# Fitting a minibinder to V-type ATP synthase subunit F

The starting design is a helical minibinder of 93 residues, set against V-type ATP synthase subunit F from Saganbacteria. Every structure and outcome here is computed rather than measured.

Target: MSNAAIIGPYQMVLPLKTSGITIFPCNNGVQAEEIFDKIYLSKKFDVVFITEALAADVTEKITGLEDKINIVLIPDHKGSIGLFKERLNGLIKHAIGAIGT

Starting design: DSRIVKLAKALYGIVEENKGKSQEEAEKKLEELFKEHSVRSIILVLMALSAAYPELQKVWQEAYKLLKNGEPEEEIKKLIIKALGKVIAEMLN

Predicted starting complex, target first:
Amino acid sequence: MSNAAIIGPYQMVLPLKTSGITIFPCNNGVQAEEIFDKIYLSKKFDVVFITEALAADVTEKITGLEDKINIVLIPDHKGSIGLFKERLNGLIKHAIGAIGT
Amino acid sequence: DSRIVKLAKALYGIVEENKGKSQEEAEKKLEELFKEHSVRSIILVLMALSAAYPELQKVWQEAYKLLKNGEPEEEIKKLIIKALGKVIAEMLN
């Protein structure tokens, strides 16, 4: 558990603060690139979880690091535009609203 | 390593494929998946997925408690499969 980081919106990652995963609250691709630099330079992490929307903003960075760090995409469950969840479930407006904070 | 990425993709797929459906079918898929993975890896992936699926939080919290208490890994896996299968079946469609 101690060798993992998660990058994502504050509201999504905050509940994991006590889990042993190192959280990196992040709202945009510029911040995500900086966080990836910190993660890589620290040499403390061998797996990094990142939300899909943030990952889409930093695809070049992920491509450059995926042979050195295990990078795992997790769904964007928050908000009205969780595209992966909507694609799988069709009309999931009720479920998306239930997950918001 | 590459094993954790495969586990995460497969587990996410099982959750999405089976939410709101048969608990028994979810359990069968989870049992097959977990044969090749450690309890630690399973808990780690569940922790990360619980950022997107808050319903999973109680599952990994209980499993982690058992792991820290030194319970046999096969018994912890059985608990995860049953609890996770139930949670997935109860998820909104």
């Amino acid at each position: 558990m101690s060798n993992a980081a998660i990058i994502g919106p504050y509201q999504m990652v905050l509940p994991l603060k006590t889990s042993g995963i190192t959280i990196f609250p992040c709202n945009n691709g510029v911040q995500a690139e900086e966080i990836f630099d910190k993660i890589y330079l620290s040499k403390k992490f061998d797996v990094v979880f990142i939300t899909e929307a943030l990952a889409a903003d930093v695809t070049e960075k992920i491509t450059g690091l995926e042979d050195k760090i295990n990078i795992v995409l997790i769904p964007d469950h928050k908000g009205s535009i969780g595209l992966f969840k909507e694609r799988l479930n069709g009309l999931i407006k009720h479920a998306i609203g239930a997950i918001g904070t | 390593d590459s094993r954790i990425v495969k586990l995460a993709k497969a587990l996410y797929g099982i959750v999405e494929e089976n939410k709101g459906k048969s608990q028994e079918e979810a359990e069968k898929k989870l049992e097959e998946l977990f044969k090749e993975h450690s309890v630690r890896s399973i808990i780690l992936v569940l922790m990360a997925l619980s950022a997107a699926y808050p319903e999973l939080q109680k599952v990994w919290q209980e499993a982690y408690k058992l792991l820290k208490n030194g319970e046999p890994e096969e018994e912890i896996k059985k608990l995860i499969i049953k609890a996770l299968g139930k949670v997935i079946a109860e998820m909104l469609n």

Binder helix 1 lies along target N70, V72 and P75. Helix 3 covers a largely nonpolar surface that includes target A4, M12, I21 and F49, while helix 4 reaches target M1, L16 and S19.

## 1. L44R/A51V

In binder helix 3, L44 rests on target A4, I21 and F49, and A51 on target M12. Is L44R/A51V expected to increase affinity?

No, a large decrease is expected. The binder shifts and V51 adds target I74, but R44 gives up target I21 and F49 while gaining N3 and a salt bridge to D46. The charge pair probably cannot repay the lost nonpolar packing.

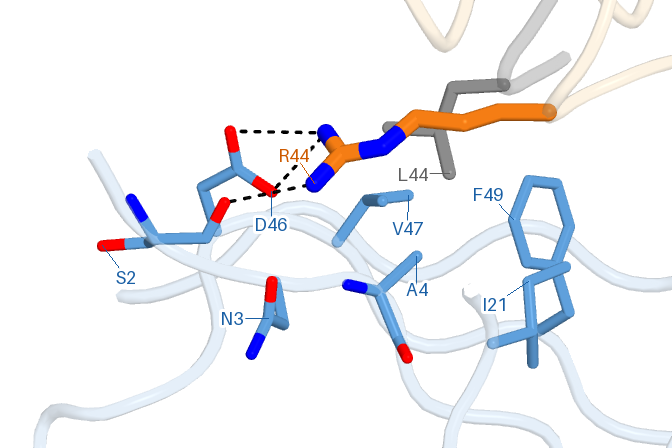
L44R near target A4, I21, D46 and F49, with the old side chain gray, the new one orange and target residues blue. The close-ups each come from a single predicted structure, whose polar contacts are dashed; some don't hold up in repeat predictions, and the text doesn't count them.

## 2. Y53R/N93D

Binder loop residue Y53 leans on target P75, while N93 has no steady partner. Does Y53R/N93D weaken or strengthen the predicted grip?

It weakens it greatly, leaving no reliable placement. Aromatic rings sit well against proline, so losing tyrosine may matter, though N93D could contribute.

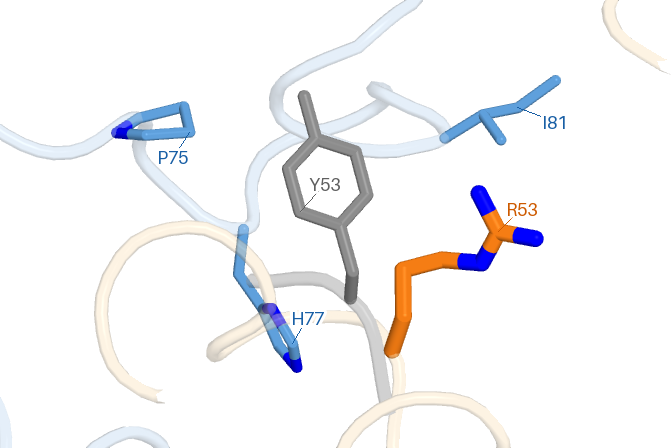
Y53R with target P75, H77 and I81.

## 3. A51I

Binder A51 offers just a methyl group to target M12. How does the A51I variant bind compared with the running best, still the starting design?

Far more weakly, the prediction says, and its position becomes uncertain. No contacts explain this, but in this particular design the larger side chain seems hard to accommodate.

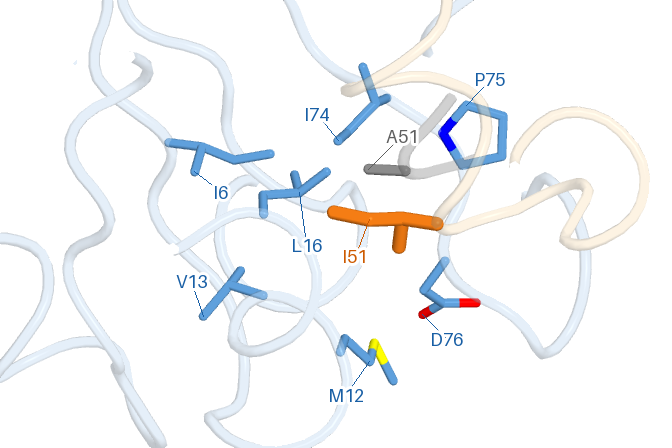
A51I among target I6, M12, V13, L16 and I74.

## 4. V45I

V45, in binder helix 3, makes no lasting target contact. Would skipping V45I mean missing a better binder?

Yes, it is predicted to bind better, and it becomes the running best. I45 reaches F49 on a target strand. Isoleucine keeps valine's branching and adds one carbon, apparently enough to close a gap to the ring.

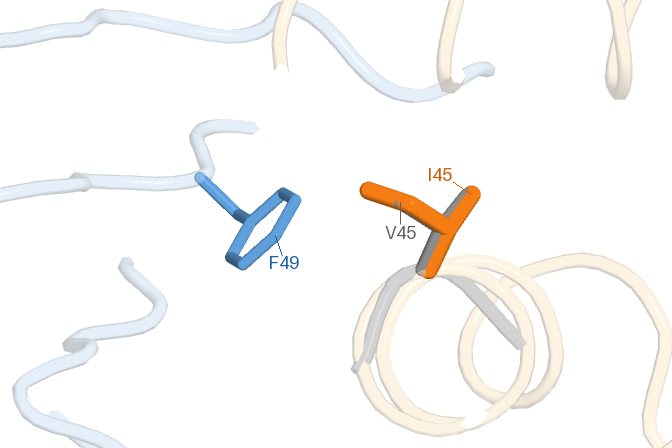
V45I beside target F49.

## 5. S2D/A8V/L49Y

Binder S2 hydrogen-bonds to target N70, A8 in helix 1 meets target V72, and L49 in helix 3 grazes target I74 and P75. Does S2D/A8V/L49Y improve binding over the running best?

No, predicted binding declines sharply, with no dependable arrangement. Aspartate removes a hydrogen-bond donor, and the two larger residues may crowd the target strand. Their effects cannot be separated.

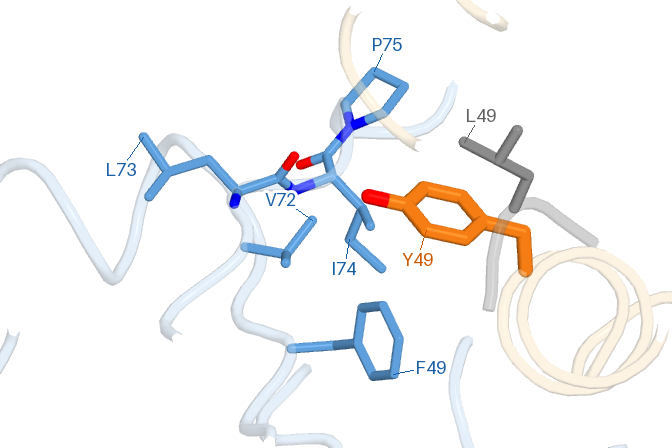
L49Y, overlaid on the earlier pose, with target V72, I74 and P75.

## 6. Y12I/S41D

Y12 in binder helix 1 touches target P75, while S41 in helix 3 has no regular contact. Should Y12I/S41D raise affinity?

Yes, an increase is expected, and both replacements carry forward. The binder repositions: I12 keeps target P75, D41 brushes target S2, and binder Y64 settles against target M1. A more compact residue 12 may ease the fit, but neither replacement is tested alone.

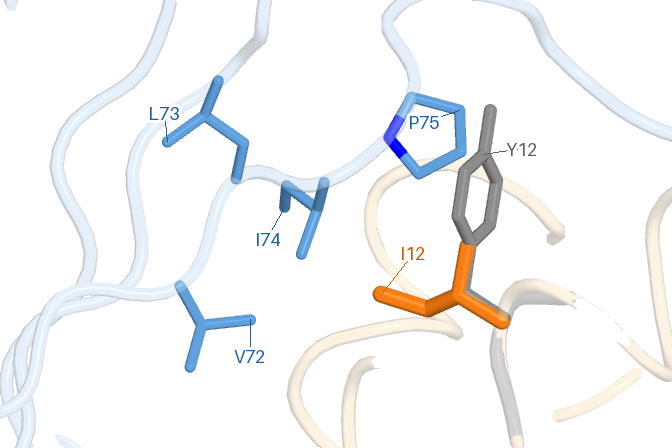
Y12I near target V72, I74 and P75, with the old binder overlaid on the new pose.

## 7. I45M/Y53D

Binder I45 contacts target F49, and Y53 contacts target P75. Is the modelled grip firmer or looser with I45M/Y53D?

Much looser. M45 retains target F49, but D53 leaves the proline for target K78 and a hydrogen bond to the G79 backbone. The binder moves, and helix 1 trades its contacts at target N70, V72 and P75 for M1, V47 and F84. That exchange appears to be a poor one.

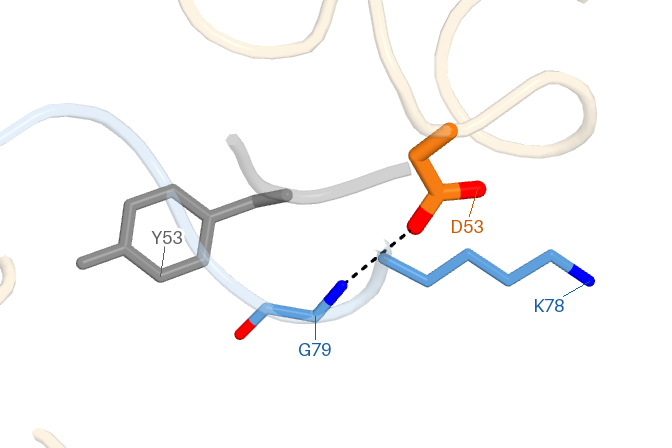
Y53D with target K78 and G79, the old binder overlaid on the new pose.

## 8. K9N/A51I/V87A

Binder K9 in helix 1 and V87 in helix 5 lack steady target contacts, and A51 now only skims target I6, M12, L16 and I74. How does K9N/A51I/V87A compare with the running best?

It is predicted to bind more tightly and becomes the new running best. In a shifted pose, I51 nestles among target I6, M12, V13, L16 and I74, and binder I4 gains target V47. N9 and A87 stay out of contact.

Filling this hydrophobic pocket is a plausible gain, yet A51I alone hurt the starting design. The earlier replacements, or the two accompanying it, may let isoleucine fit.

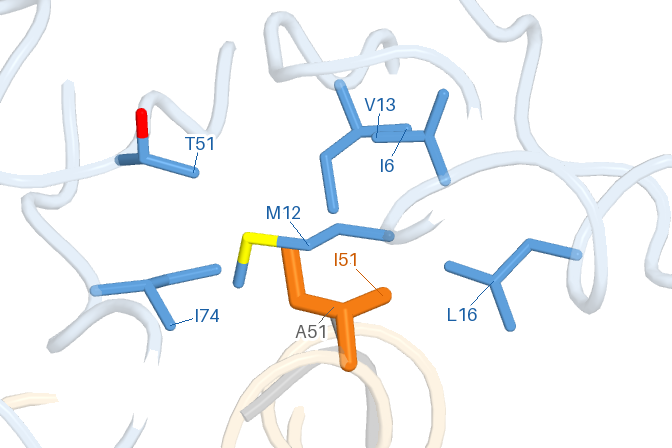
A51I among target I6, M12, V13, L16 and I74, with the old binder overlaid on the new pose.

## 9. I12M/I51Y

Binder I12 sits on target P75, and I51 occupies the pocket between target M12, L16 and I74. Would passing over I12M/I51Y cost us a better binder?

No, computed binding falls steeply, and the complex has no trustworthy geometry. Tyrosine may be too long and polar for the pocket, although I12M could share the blame.

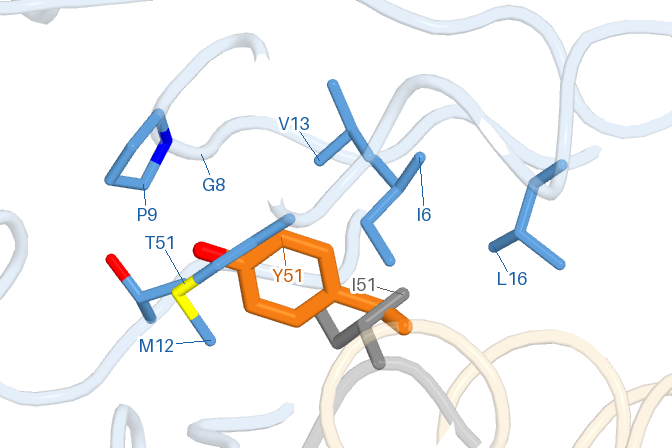
I51Y, overlaid on the earlier pose, near target I6, M12, V13 and L16.

## 10. R40M/L49A

In binder helix 3, R40 just reaches target M1, and L49 lies against target I74. Is binding improved in the R40M/L49A version?

No, it is predicted to be far poorer, with no clear docking position. Alanine probably leaves target I74 less covered, while the cost of removing arginine's charge is unknown.

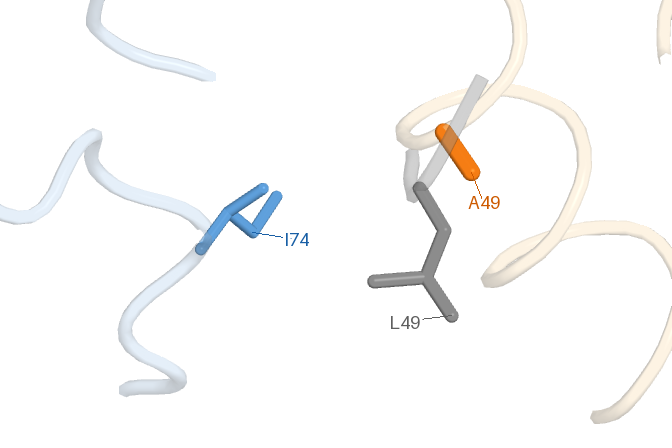
L49A, overlaid on the earlier pose, beside target I74.

## 11. I4Y/L44E/I51Y

Binder I4 in helix 1 touches target V47 and N70, L44 covers target A4, I21 and F49, and I51 fills its pocket. Do we expect higher affinity from I4Y/L44E/I51Y?

No, we expect a large drop, and the binder cannot be placed with confidence. Glutamate would put charge on a nonpolar patch, and either tyrosine could crowd its neighbours.

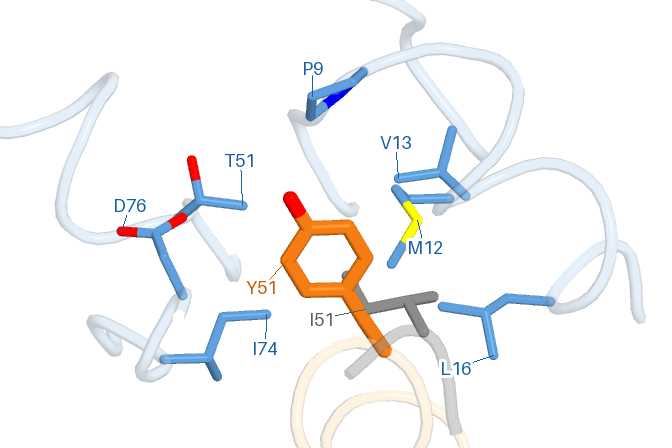
I51Y with target M12, V13, L16 and I74.

## 12. M47F/Y53Q

M47 in binder helix 3 lies across target S19 and I21, and Y53 meets target P75. Does M47F/Y53Q loosen or tighten the predicted hold?

It loosens it greatly, and no convincing pose emerges. Rigid phenylalanine may not follow the surface as methionine does, and glutamine offers the proline no ring.

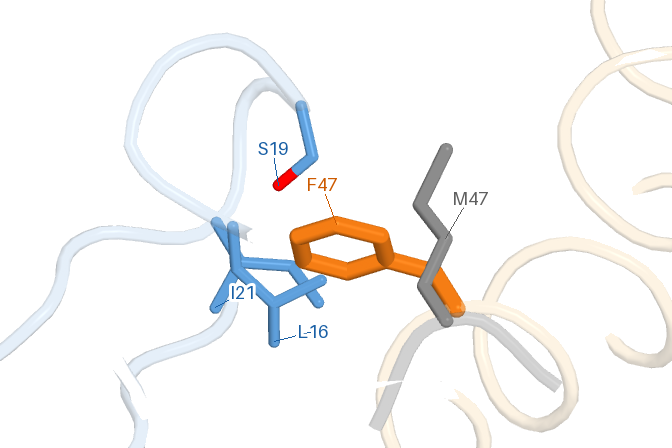
M47F, overlaid on the earlier pose, with target L16, S19 and I21.

## 13. E16K/L44A/S50F

E16 in binder helix 1 has no steady partner, L44 covers target A4, I21 and F49, and S50 in helix 3 lightly touches target L16. How does E16K/L44A/S50F bind relative to the running best?

Far more weakly in the model, with its placement unresolved. Alanine could leave a hollow over the patch, while phenylalanine adds bulk where room may be scarce.

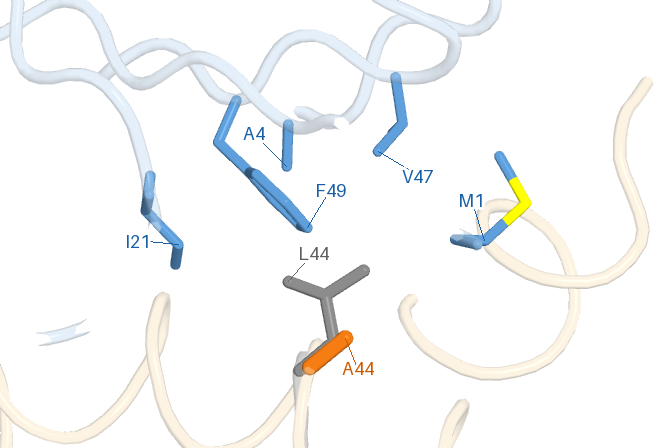
L44A, overlaid on the earlier pose, near target A4, I21 and F49.

## 14. E16K

Here the only change is at binder E16, which lacks a lasting target contact. Would leaving out E16K mean losing a better binder?

No, predicted binding declines, though less severely than in the previous candidate. K16 reaches target P75, but binder L49 loses target I74. That lost packing, or positive charge near the target's lysines, may outweigh the new contact.

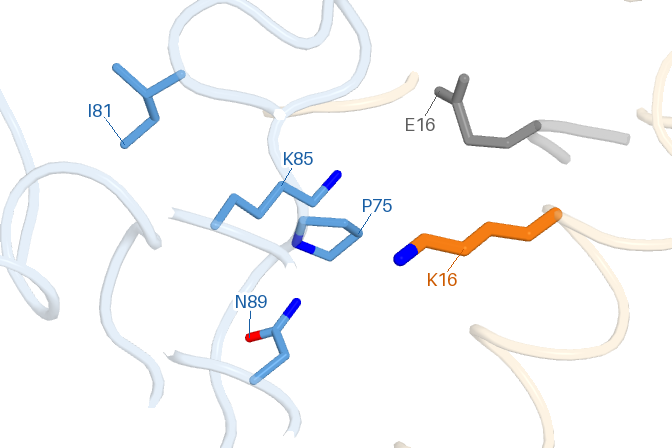
E16K with target P75, I81, K85 and N89.

## 15. A8T/L44Y

Binder A8 faces target V72, and L44 rests on target A4, I21 and F49. Does A8T/L44Y bind better than the running best?

No, much worse binding is predicted. T8 keeps target V72. Y44 keeps target A4 and F49 and hydrogen-bonds to the S2 backbone, but loses I21. The binder shifts, and its own S2 and I4 both leave target N70, suggesting that the added bulk displaces helix 1.

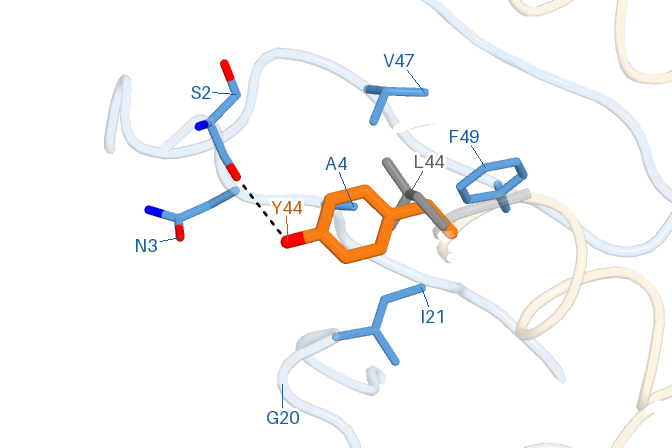
L44Y near target S2, A4, I21 and F49.

## 16. M47K/I51M/Y53F

Binder M47 touches target S19 and I21, I51 sits in the pocket by target M12, and Y53 meets target P75. Is M47K/I51M/Y53F expected to bring greater affinity?

No, a major loss is expected, without a credible bound structure. Lysine brings charge beside target I21, and methionine lacks isoleucine's branched shape. Phenylalanine preserves the ring, so it may be the mildest change, but nothing isolates it.

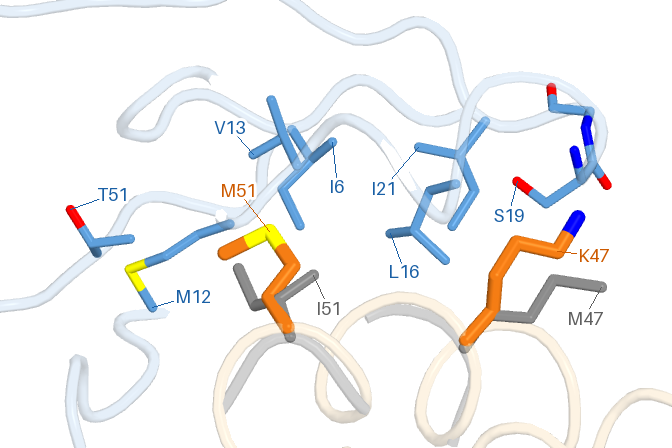
I51M and M47K, overlaid on the earlier pose, with target M12, L16, S19 and I21.

## 17. D1M/V5E

Binder D1 now has no steady contact, and V5 in helix 1 rests on target N70. Does D1M/V5E strengthen or weaken the computed grip?

It weakens it greatly. Binder M1 finds no partner, E5 lies against target V72, and binder A8 loses that same valine. A charged side chain probably covers this nonpolar spot poorly.

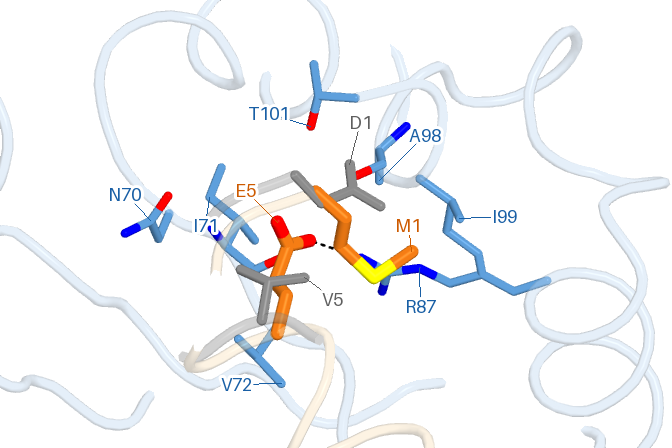
V5E and D1M, with target N70, I71, V72 and R87.

## What this target wants

The overall best is candidate 8, which carries K9N/Y12I/S41D/V45I/A51I/V87A. It is predicted to bind far better than the starting design, with a confidently modelled interface.

Final design: DSRIVKLANALIGIVEENKGKSQEEAEKKLEELFKEHSVRDIILILMALSIAYPELQKVWQEAYKLLKNGEPEEEIKKLIIKALGKAIAEMLN

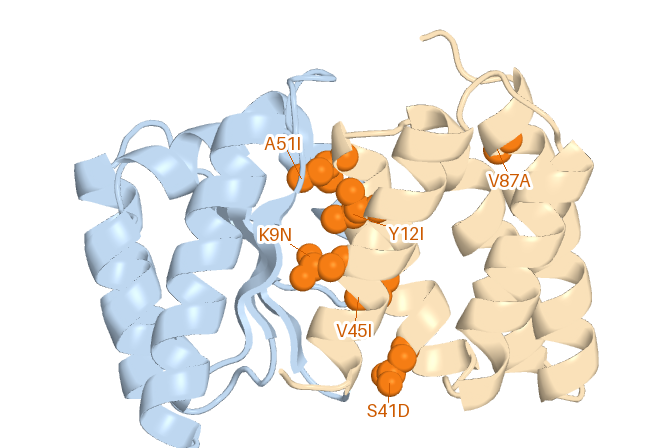
The final complex, with the target pale blue, the binder pale orange and the side chains that differ from the start as orange spheres.

The predictions favor a closely fitted nonpolar face on binder helix 3: L44, I45 and A48 around target F49, flexible M47 across target S19 and I21, and L49 on target I74. Branched I51 fills the pocket by target M12, though it is favored only in the company of other replacements.

Along helix 1, they favor modest nonpolar side chains, with I4, V5, A8 and I12 following target V47, N70, V72 and P75. Binder Y53 adds a ring against that proline. Polar contacts sit at the margins, where binder S2 hydrogen-bonds to target N70 and binder E55 forms a salt bridge with target K78.

The predictions disfavor lysine at binder position 16. Less certainly, since these replacements come in groups, they disfavor charge at 5, 44, 47 or 53, aromatic bulk along the contact face of helix 3, and trimming L44 or L49 to alanine. In these models, a new salt bridge or hydrogen bond does not rescue a candidate that gives up its nonpolar packing.